# Interface changes in a minibinder against an HTH rpiR-type domain-containing protein

The target was an HTH rpiR-type domain-containing protein from Bacillota.

Target sequence: MIMDKLNMMINYSDESSTKYNISKFIKNNINEIPNMTITQLAALCYTSKGQISKYVQSLGYETMQDFKLDCIEYIESIPRNNKASYSITKNIKAQYESFTNDIIYSLQYTLKAIDTKLLKKLIEDLHYSNRVFIYAHGHARTLCTYIQNELSVKLKEVIICDVDFMKSYHFEEMDLLLLISVDGNTFYFERDIVHSILEKNVNTWLISCNQQLKFPKNFLYVPTPNKQYSDYILRHVIDYILRY

Starting minibinder: SERRFRVLRIVEYPARIFRFRRRSGKSDREAIEDFVEDLKDAAEADDPKGAADFVSGYAGRDMTPDEAAAYLDSLDYEEARELVDAALELYDRN

A model of the two together, with the target as the first chain:
């Protein structure tokens, strides 16, 4: 969310512009941004408080508090996912083999453990739905765009829900609402949004690698043996579902 | 809803920022001073109405944004700590 906005500014602004320079500073120092006051941020960006406020408003935030909270949510949603780091000074081929074999093992684990009856039911519900609404928090929102683009080839109407789930959605009988939460962080950081989703009278599905989630509607649990690959394995299952 | 979102801003947002700063290694003093400076910056430009609402509620009297900024500027550390403690207590109670 915040990182997408910063990247857009960097991608489409002149590298000499104020917008580019502020965006680059924030991106490079994202972990420290919520620790800064607007005065401190302005000083470090060699600009005024007024310019920082205007910049933040141009990103769509009403206040600096809104902006800082979105930064915090980004920082805390960056997984404490124990992703292994590899070293360029060590054997590259062996590291590539280890990485690949871990993924092969994870795929085989998931293949054995996933509930194929629920998988089939989700495939059918998606296929026969009139419209699909997708909600995801944080980095998982990139999956929403991917799914929307893939299903658009099949002329399926797909709506990506707003990040705050504040729009008034009017669901119809053949609609499907899909919640994607790889590690289940939405249930810890966005409890009110999950509650709002559950209140909707619509065929609702959760897809997650977190078995501990309490979800009283349809829930496809994607078992993974190692959380560092959960994003990859969940993407693989989604890719399979989208073949129908 | 919009009402729920406004309650979250008044009660939850400053407390969440404060807690993040503490977890990031800032001292109590630093986090308290930054909390007050954030409110002063908001009163001066960024969110004058929100800042005035916070300060008015705490002080028990209506203030304009300018009056709220002056009030915040007049606080010594112990007074600032009391304001921050009151905000955190309100957040914990929802």
């Amino acid at each position: 969310m915040i990182m997408d906005k910063l990247n857009m500014m960097i991608n489409y602004s002149d590298e000499s512009s104020t917008k580019y320079n502020i965006s680059k500073f924030i991106k490079n120092n994202i972990n420290e941004i919520p620790n800064m006051t607007i005065t401190q941020l302005a000083a470090l960006c060699y600009t005024s408080k007024g310019q920082i406020s205007k910049y933040v408003q141009s990103l769509g935030y009403e206040t600096m508090q809104d902006f800082k909270l979105d930064c915090i949510e980004y920082i805390e949603s960056i997984p404490r996912n124990n992703k292994a780091s590899y070293s360029i000074t060590k054997n590259i081929k062996a590291q590539y083999e280890s990485f690949t074999n871990d993924i092969i093992y994870s795929l085989q684990y998931t293949l054995k453990a996933i509930d194929t009856k629920l998988l089939k039911k989700l495939i059918e519900d998606l296929h026969y739905s009139n419209r699909v609404f997708i909600y995801a928090h944080g980095h998982a929102r990139t999956l929403c765009t991917y799914i929307q683009n893939e299903l658009s080839v099949k002329l399926k109407e797909v709506i990506i829900c707003d990040v705050d789930f504040m729009k008034s959605y009017h669901f119809e009988e053949m609609d499907l609402l899909l919640l994607i939460s790889v590690d289940g962080n939405t249930f810890y950081f966005e409890r009110d949004i999950v509650h709002s989703i559950l209140e909707k009278n619509v065929n609702t599905w959760l897809i997650s690698c977190n078995q501990q989630l309490k979800f009283p509607k349809n829930f496809l649990y994607v078992p993974t043996p190692n959380k560092q690959y959960s994003d990859y394995i969940l993407r693989h299952v989604i890719d399979y579902i989208l073949r129908y | 809803s919009e009402r729920r979102f406004r309650v979250l801003r008044i009660v939850e947002y400053p407390a969440r920022i404060f807690r993040f700063r503490r977890r990031s290694g800032k001292s109590d003093r630093e986090a308290i001073e930054d909390f007050v400076e954030d409110l002063k910056d908001a009163a001066e430009a960024d969110d004058p109405k929100g800042a005035a609402d916070f300060v008015s509620g705490y002080a028990g009297r209506d203030m304009t944004p300018d009056e709220a900024a002056a009030y915040l500027d007049s606080l010594d550390y112990e007074e600032a700590r009391e304001l921050v403690d009151a905000a955190l207590e309100l957040y914990d109670r929802n």

All structures and binding outcomes were computed rather than measured.

## Step 1: E2P/D41M/D46K

Between E2P/D41M/D46K and the template (the best design so far, here the starting one), the better predicted binder was the template. Binder Asp41 had formed a salt bridge with target Lys49, and binder Asp46 a hydrogen bond to the backbone of target Met64. The variant could not be placed reliably, so blaming these lost acids remained an inference.

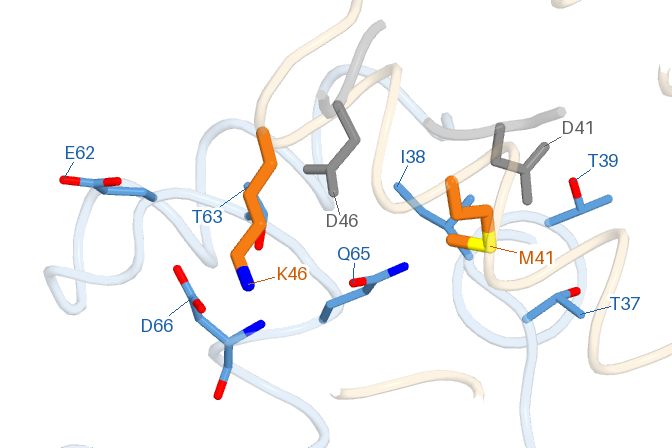
D46K and D41M, laid onto the earlier pose near target Ile38, Thr39 and Thr63, with old side chains gray, new ones orange and target residues blue. Here and below, any dashes link polar atoms that lie close in one sampled model; only those that persist from model to model count as bonds in the text.

## Step 2: Y13K/A45R

Grafting Y13K/A45R onto the template greatly improved its predicted grip, and both changes were carried forward. Binder Lys13 kept the tyrosine's packing against target Gln65 and Leu69 and added a salt bridge to Asp66. Binder Arg45 only grazed the target, suggesting that lysine's long stem and positive tip mattered more.

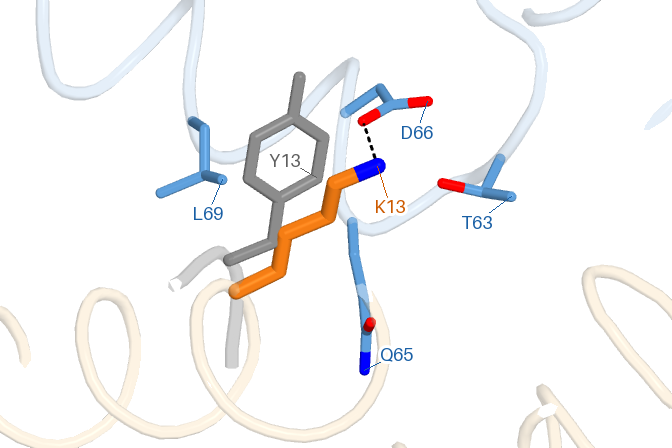
Y13K beside target Gln65, Asp66 and Leu69.

## Step 3: I17Y/R45L

For I17Y/R45L, the computed verdict was strongly destabilizing for binding. Ile17, on the binder's first helix, had nestled against target Gln65, Lys68 and Leu69. A tyrosine ring may have been too bulky there, although no dependable pose emerged to separate its effect from that of R45L.

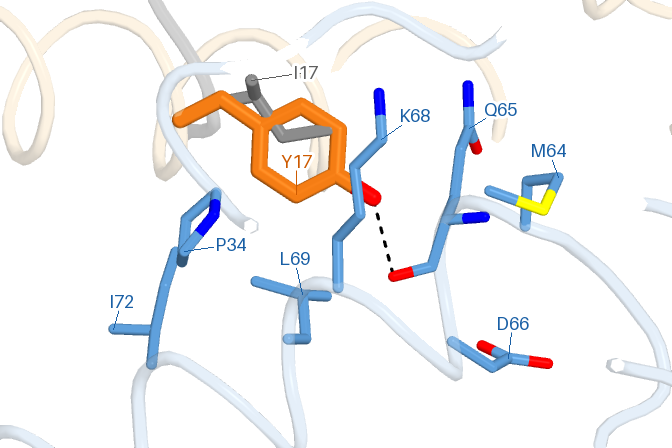
I17Y among target Gln65, Lys68 and Leu69.

## Step 4: K26R/R45H

K26R/R45H counted as a loser for predicted binding, by a wide margin. In the binder's loop, Arg26 reproduced the lysine's hydrogen bond to the backbone of target Asn35, while binder His45 gave up only a marginal contact. The contacts did not explain so large a drop.

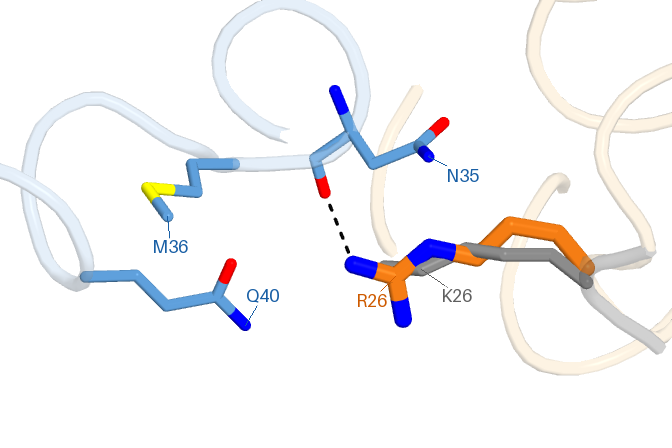
K26R near target Asn35, Met36 and Gln40.

## Step 5: K13M/R16L/R45Q

With K13M/R16L/R45Q, the design was predicted to bind less readily. Binder Met13 preserved packing but could not form the salt bridge to target Asp66. Binder Leu16 reached target Tyr188 and Phe189, yet this hydrophobic contact apparently failed to repay the removal of three positive charges.

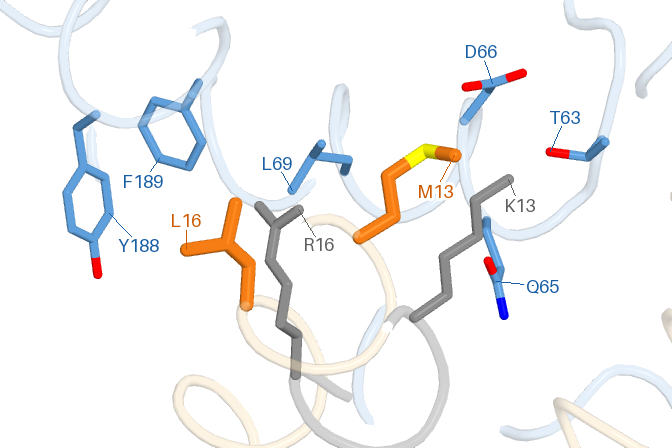
K13M and R16L with target Asp66, Leu69, Tyr188 and Phe189.

## Step 6: F20Y/D34M/R45W

Once F20Y/D34M/R45W was made, recognition of the target was expected to improve, and this variant became the template. On the binder's second helix, Trp45 spread over target Ile38, Lys49, Gly50 and Ser53, and Met34 lay against target Asn35 instead of Thr37. Binder Tyr20 retained most of the phenylalanine's packing. No single change could be credited.

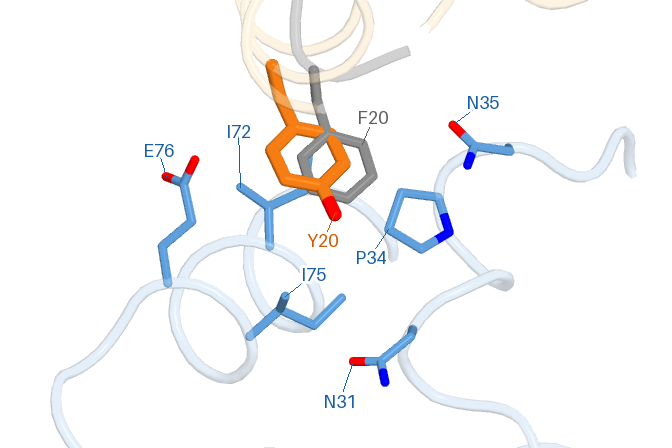
F20Y beside target Pro34, Ile72, Ile75 and Glu76.

## Step 7: I17V/Y20I/E37Q

Of the I17V/Y20I/E37Q variant and the template, the template was by far the better predicted binder. Binder Ile17 and Tyr20 had both leaned on target Ile72, and smaller side chains plausibly left this hydrophobic patch underfilled. The variant's own placement was too uncertain to confirm this.

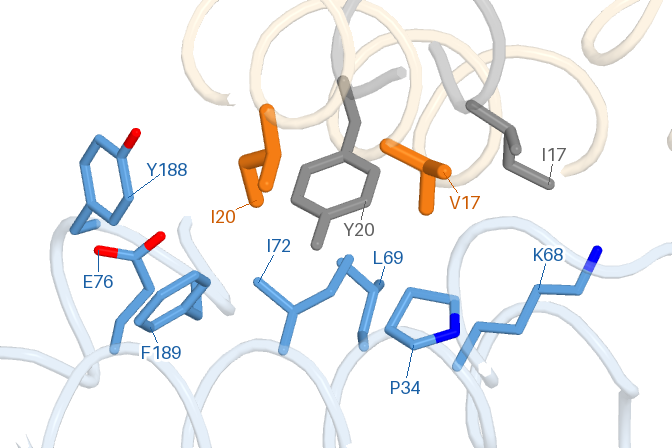
Y20I and I17V near target Pro34, Leu69 and Ile72.

## Step 8: E12F/Y20F/E82A

Introducing E12F/Y20F/E82A loosened the template's modelled grip. Binder Phe12 gained contact with target Asp192, and binder Phe20 with target Ile75, while position 82 stayed outside the interface. Polar losses elsewhere may have outweighed this packing: binder Asp41 released the backbone of target Ile38, and binder Glu44 parted from target Lys49.

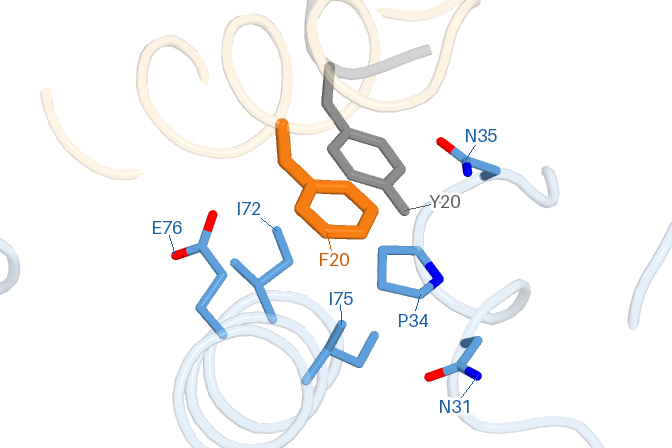
Y20F with target Pro34, Ile72 and Ile75.

## Step 9: K26T/D41F

The variant K26T/D41F was computed to be destabilizing for binding. Binder Thr26 hydrogen-bonded to target Asn35. Binder Phe41 reached target Met64 but forfeited the hydrogen bond to Ile38, and the binder's Trp45, one helical turn away, lost most of its packing. The two large rings may have competed for space.

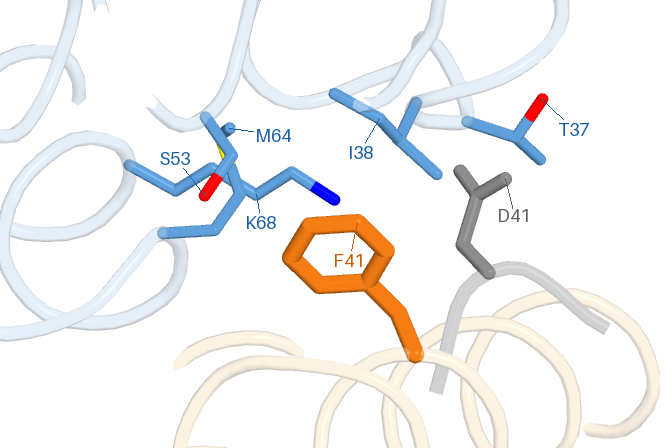
D41F near target Ile38, Ser53 and Met64.

## Step 10: Y20F/D41N/W45R

Y20F/D41N/W45R came out a loser for predicted binding. Binder Asn41 lacked the hydrogen bond to the backbone of target Ile38, and binder Phe20 lacked tyrosine's hydroxyl. Binder Arg45 replaced broad packing with a positive charge beside target Lys49, perhaps poorly tolerated once the neighbouring acid was gone.

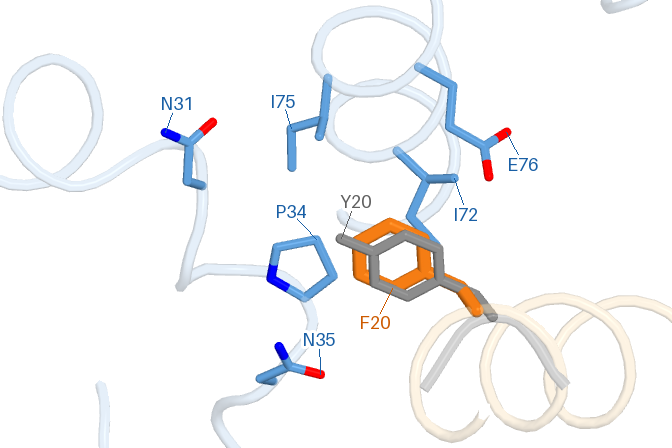
Y20F beside target Pro34, Ile75 and Glu76.

## Step 11: R21E/D46S

Carrying R21E/D46S, the design was predicted to bind far less readily. Binder Arg21 and Asp46 had hydrogen-bonded to the target backbone at Pro34 and Met64, respectively. Glutamate might have eased repulsion from target Lys68, but it could not replace arginine as a hydrogen-bond donor. Without a trustworthy pose, this explanation stayed tentative.

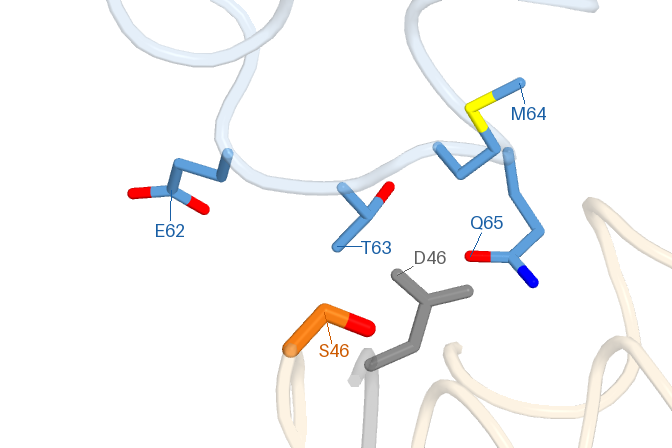
D46S near target Thr63 and Met64.

## Step 12: R16I/I17E/Y20M

With R16I/I17E/Y20M in place, recognition was expected to deteriorate sharply. The three original binder residues had covered a largely hydrophobic target surface including Pro34, Leu69 and Ile72. Burying a carboxylate at position 17 was a likely penalty, though the variant's position on the target was unresolved.

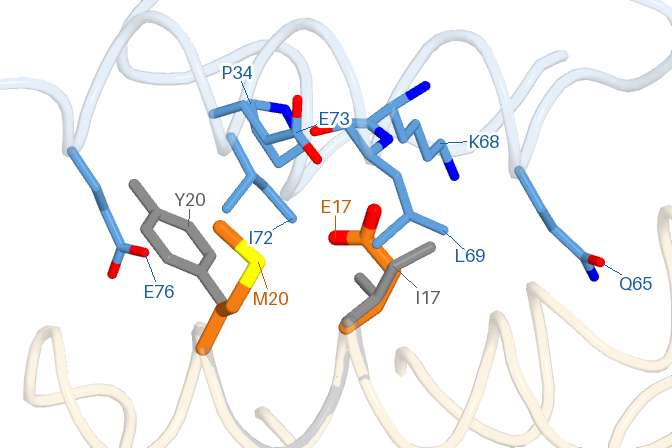
Y20M and I17E, laid onto the earlier pose, with target Pro34, Leu69 and Ile72.

## Step 13: K13Y/M34D

Between K13Y/M34D and the template, the prediction heavily favored the template. Both changes restored starting residues. Binder Tyr13 still packed but lost the salt bridge to target Asp66, and binder Asp34 touched target Thr37 rather than Asn35. This supported a role for the lysine's charge without isolating it.

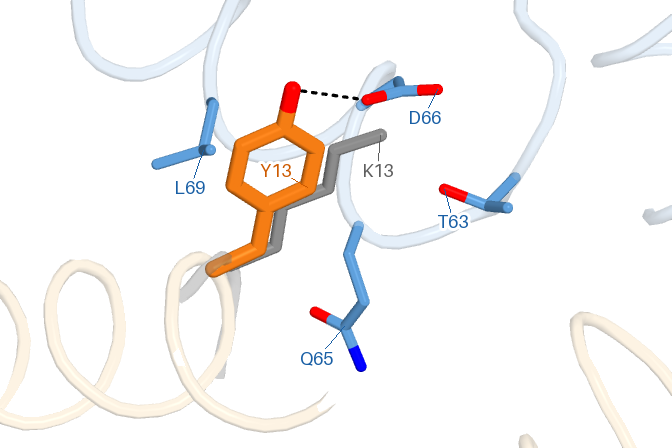
K13Y near target Gln65, Asp66 and Leu69, with the old binder laid onto the new pose.

## Step 14: R16M/R21L/M34S

Grafting R16M/R21L/M34S onto the template weakened its predicted hold. Binder Met16 reached target Tyr188 and Phe189, but binder Leu21 could not hydrogen-bond to target Pro34, and the small Ser34 merely brushed the target. As in step 5, extra hydrophobic contact from position 16 seemed insufficient compensation.

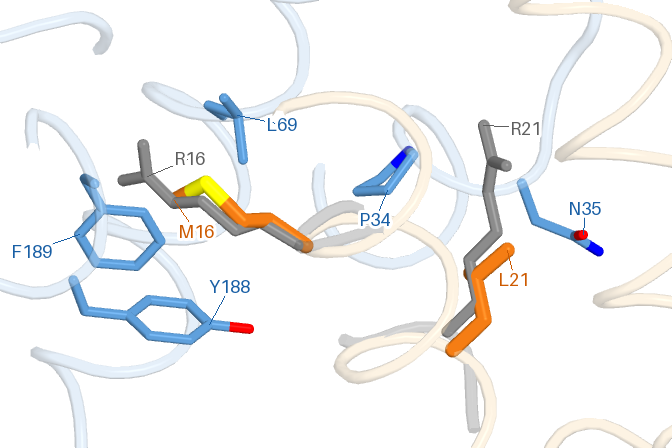
R16M and R21L near target Pro34, Tyr188 and Phe189, with the old binder laid onto the new pose.

## Step 15: P14M/D41E/W45R

For P14M/D41E/W45R, the computed verdict was stabilizing for binding, and all three changes entered the template. Binder Glu41 formed a salt bridge with target Lys49, possibly offsetting the like charge of binder Arg45 as asparagine could not in step 10. Binder Met14 touched target Gln65 as proline had, but removing a proline may have steadied the first helix.

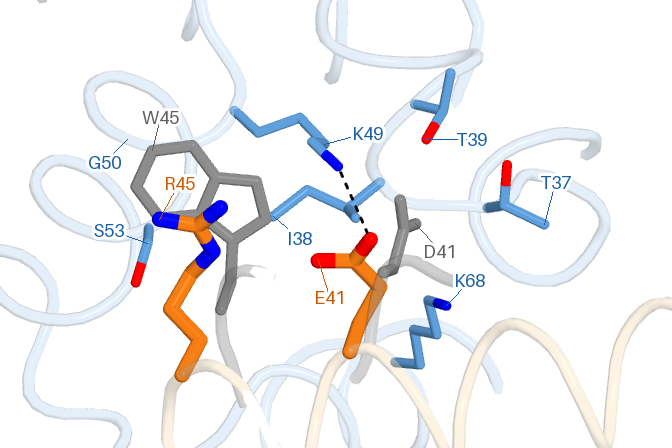
W45R and D41E beside target Ile38, Lys49 and Ser53.

## Step 16: E12H/E41D

E12H/E41D was a winner for predicted binding and became the template. Binder His12 settled against target Met166, where glutamate had made no lasting contact, and binder Arg16 gained a salt bridge to target Glu190. Removing a negative charge near this acidic region may have helped. The gain came even though the shorter binder Asp41 lost the bridge to target Lys49.

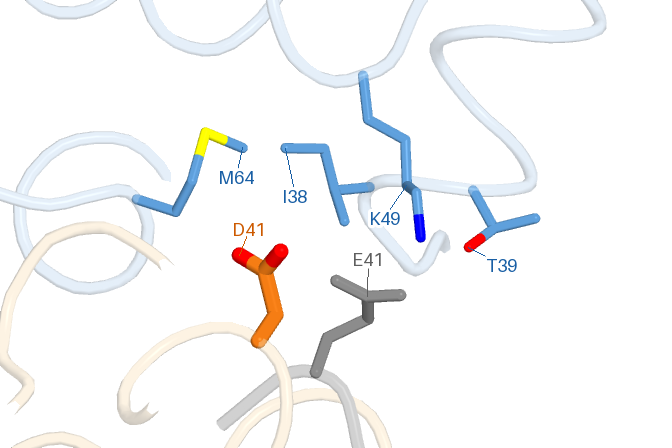
E41D near target Ile38, Thr39 and Lys49.

## Step 17: R9A/K26L/D46L

With R9A/K26L/D46L, the design was predicted to bind about as before, and the template was retained. Binder Leu46 traded the backbone hydrogen bond to target Met64 for wider packing that included Ser53 and Gln57, perhaps an even exchange. Binder Arg9 had been peripheral, and binder Leu26 kept the contact with target Asn35.

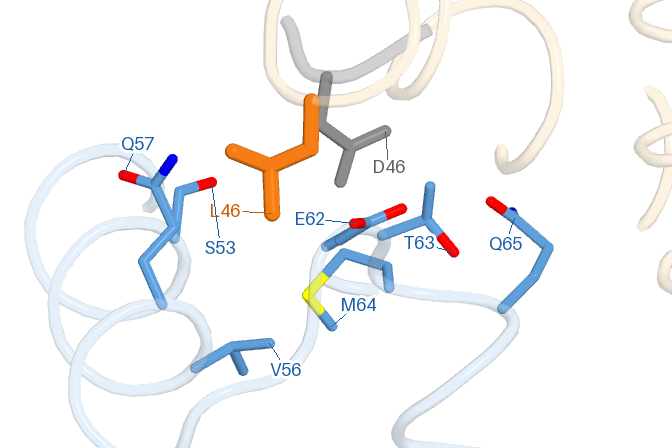
D46L among target Ser53, Gln57, Thr63 and Met64.

## Step 18: Y20S/K26I

Once Y20S/K26I was made, recognition was expected to deteriorate greatly. Binder Ser20 still touched target Ile72 but no longer reached Pro34 or Glu76. Since binder Ile26 maintained contact with target Asn35, the missing aromatic ring was the likelier cause.

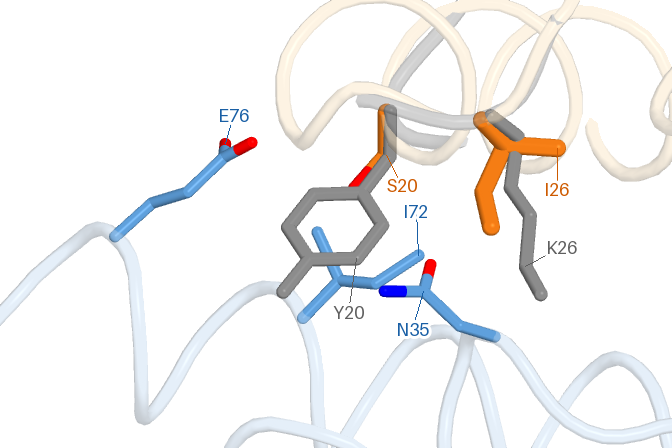
Y20S and K26I near target Asn35, Ile72 and Glu76, with the old binder laid onto the new pose.

## E12H/Y13K/P14M/F20Y/D34M/A45R in combination

The best design overall came from step 16. It had a confidently modelled interface and was predicted to bind far better than the start.

Final minibinder: SERRFRVLRIVHKMARIFRYRRRSGKSDREAIEMFVEDLKDAAERDDPKGAADFVSGYAGRDMTPDEAAAYLDSLDYEEARELVDAALELYDRN

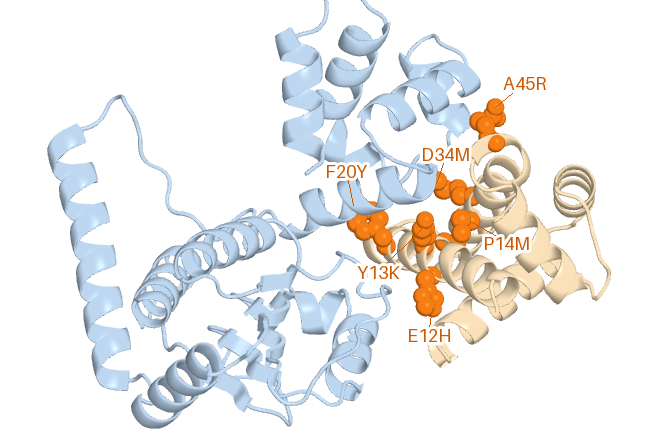
The final complex, with the target pale blue, the binder pale orange and side chains that differ from the start as orange spheres.

Because changes always came in groups, preferences at single positions remained inferences. On the binder's first helix, the predictions favored lysine at 13 to pair with target Asp66, isoleucine at 17 against target Leu69, and an aromatic ring at 20, preferably tyrosine, spanning target Pro34 and Ile72. They also favored arginine at 16, near target Asp164 and Glu190, and at 21, bonded to the target backbone. Histidine at 12 and methionine at 14 accompanied further gains.

On the second helix, the predictions favored methionine at 34 along target Asn35 to Thr37, an acid at 41 beside target Ile38, and arginine or tryptophan at 45. Position 46 accommodated either a hydrogen-bonding aspartate or a well-packed leucine. The variants to avoid were those that resized or charged Ile17, removed the ring at 20, neutralized position 41, or exchanged the positive residues at 13, 16 and 21 for hydrophobic ones.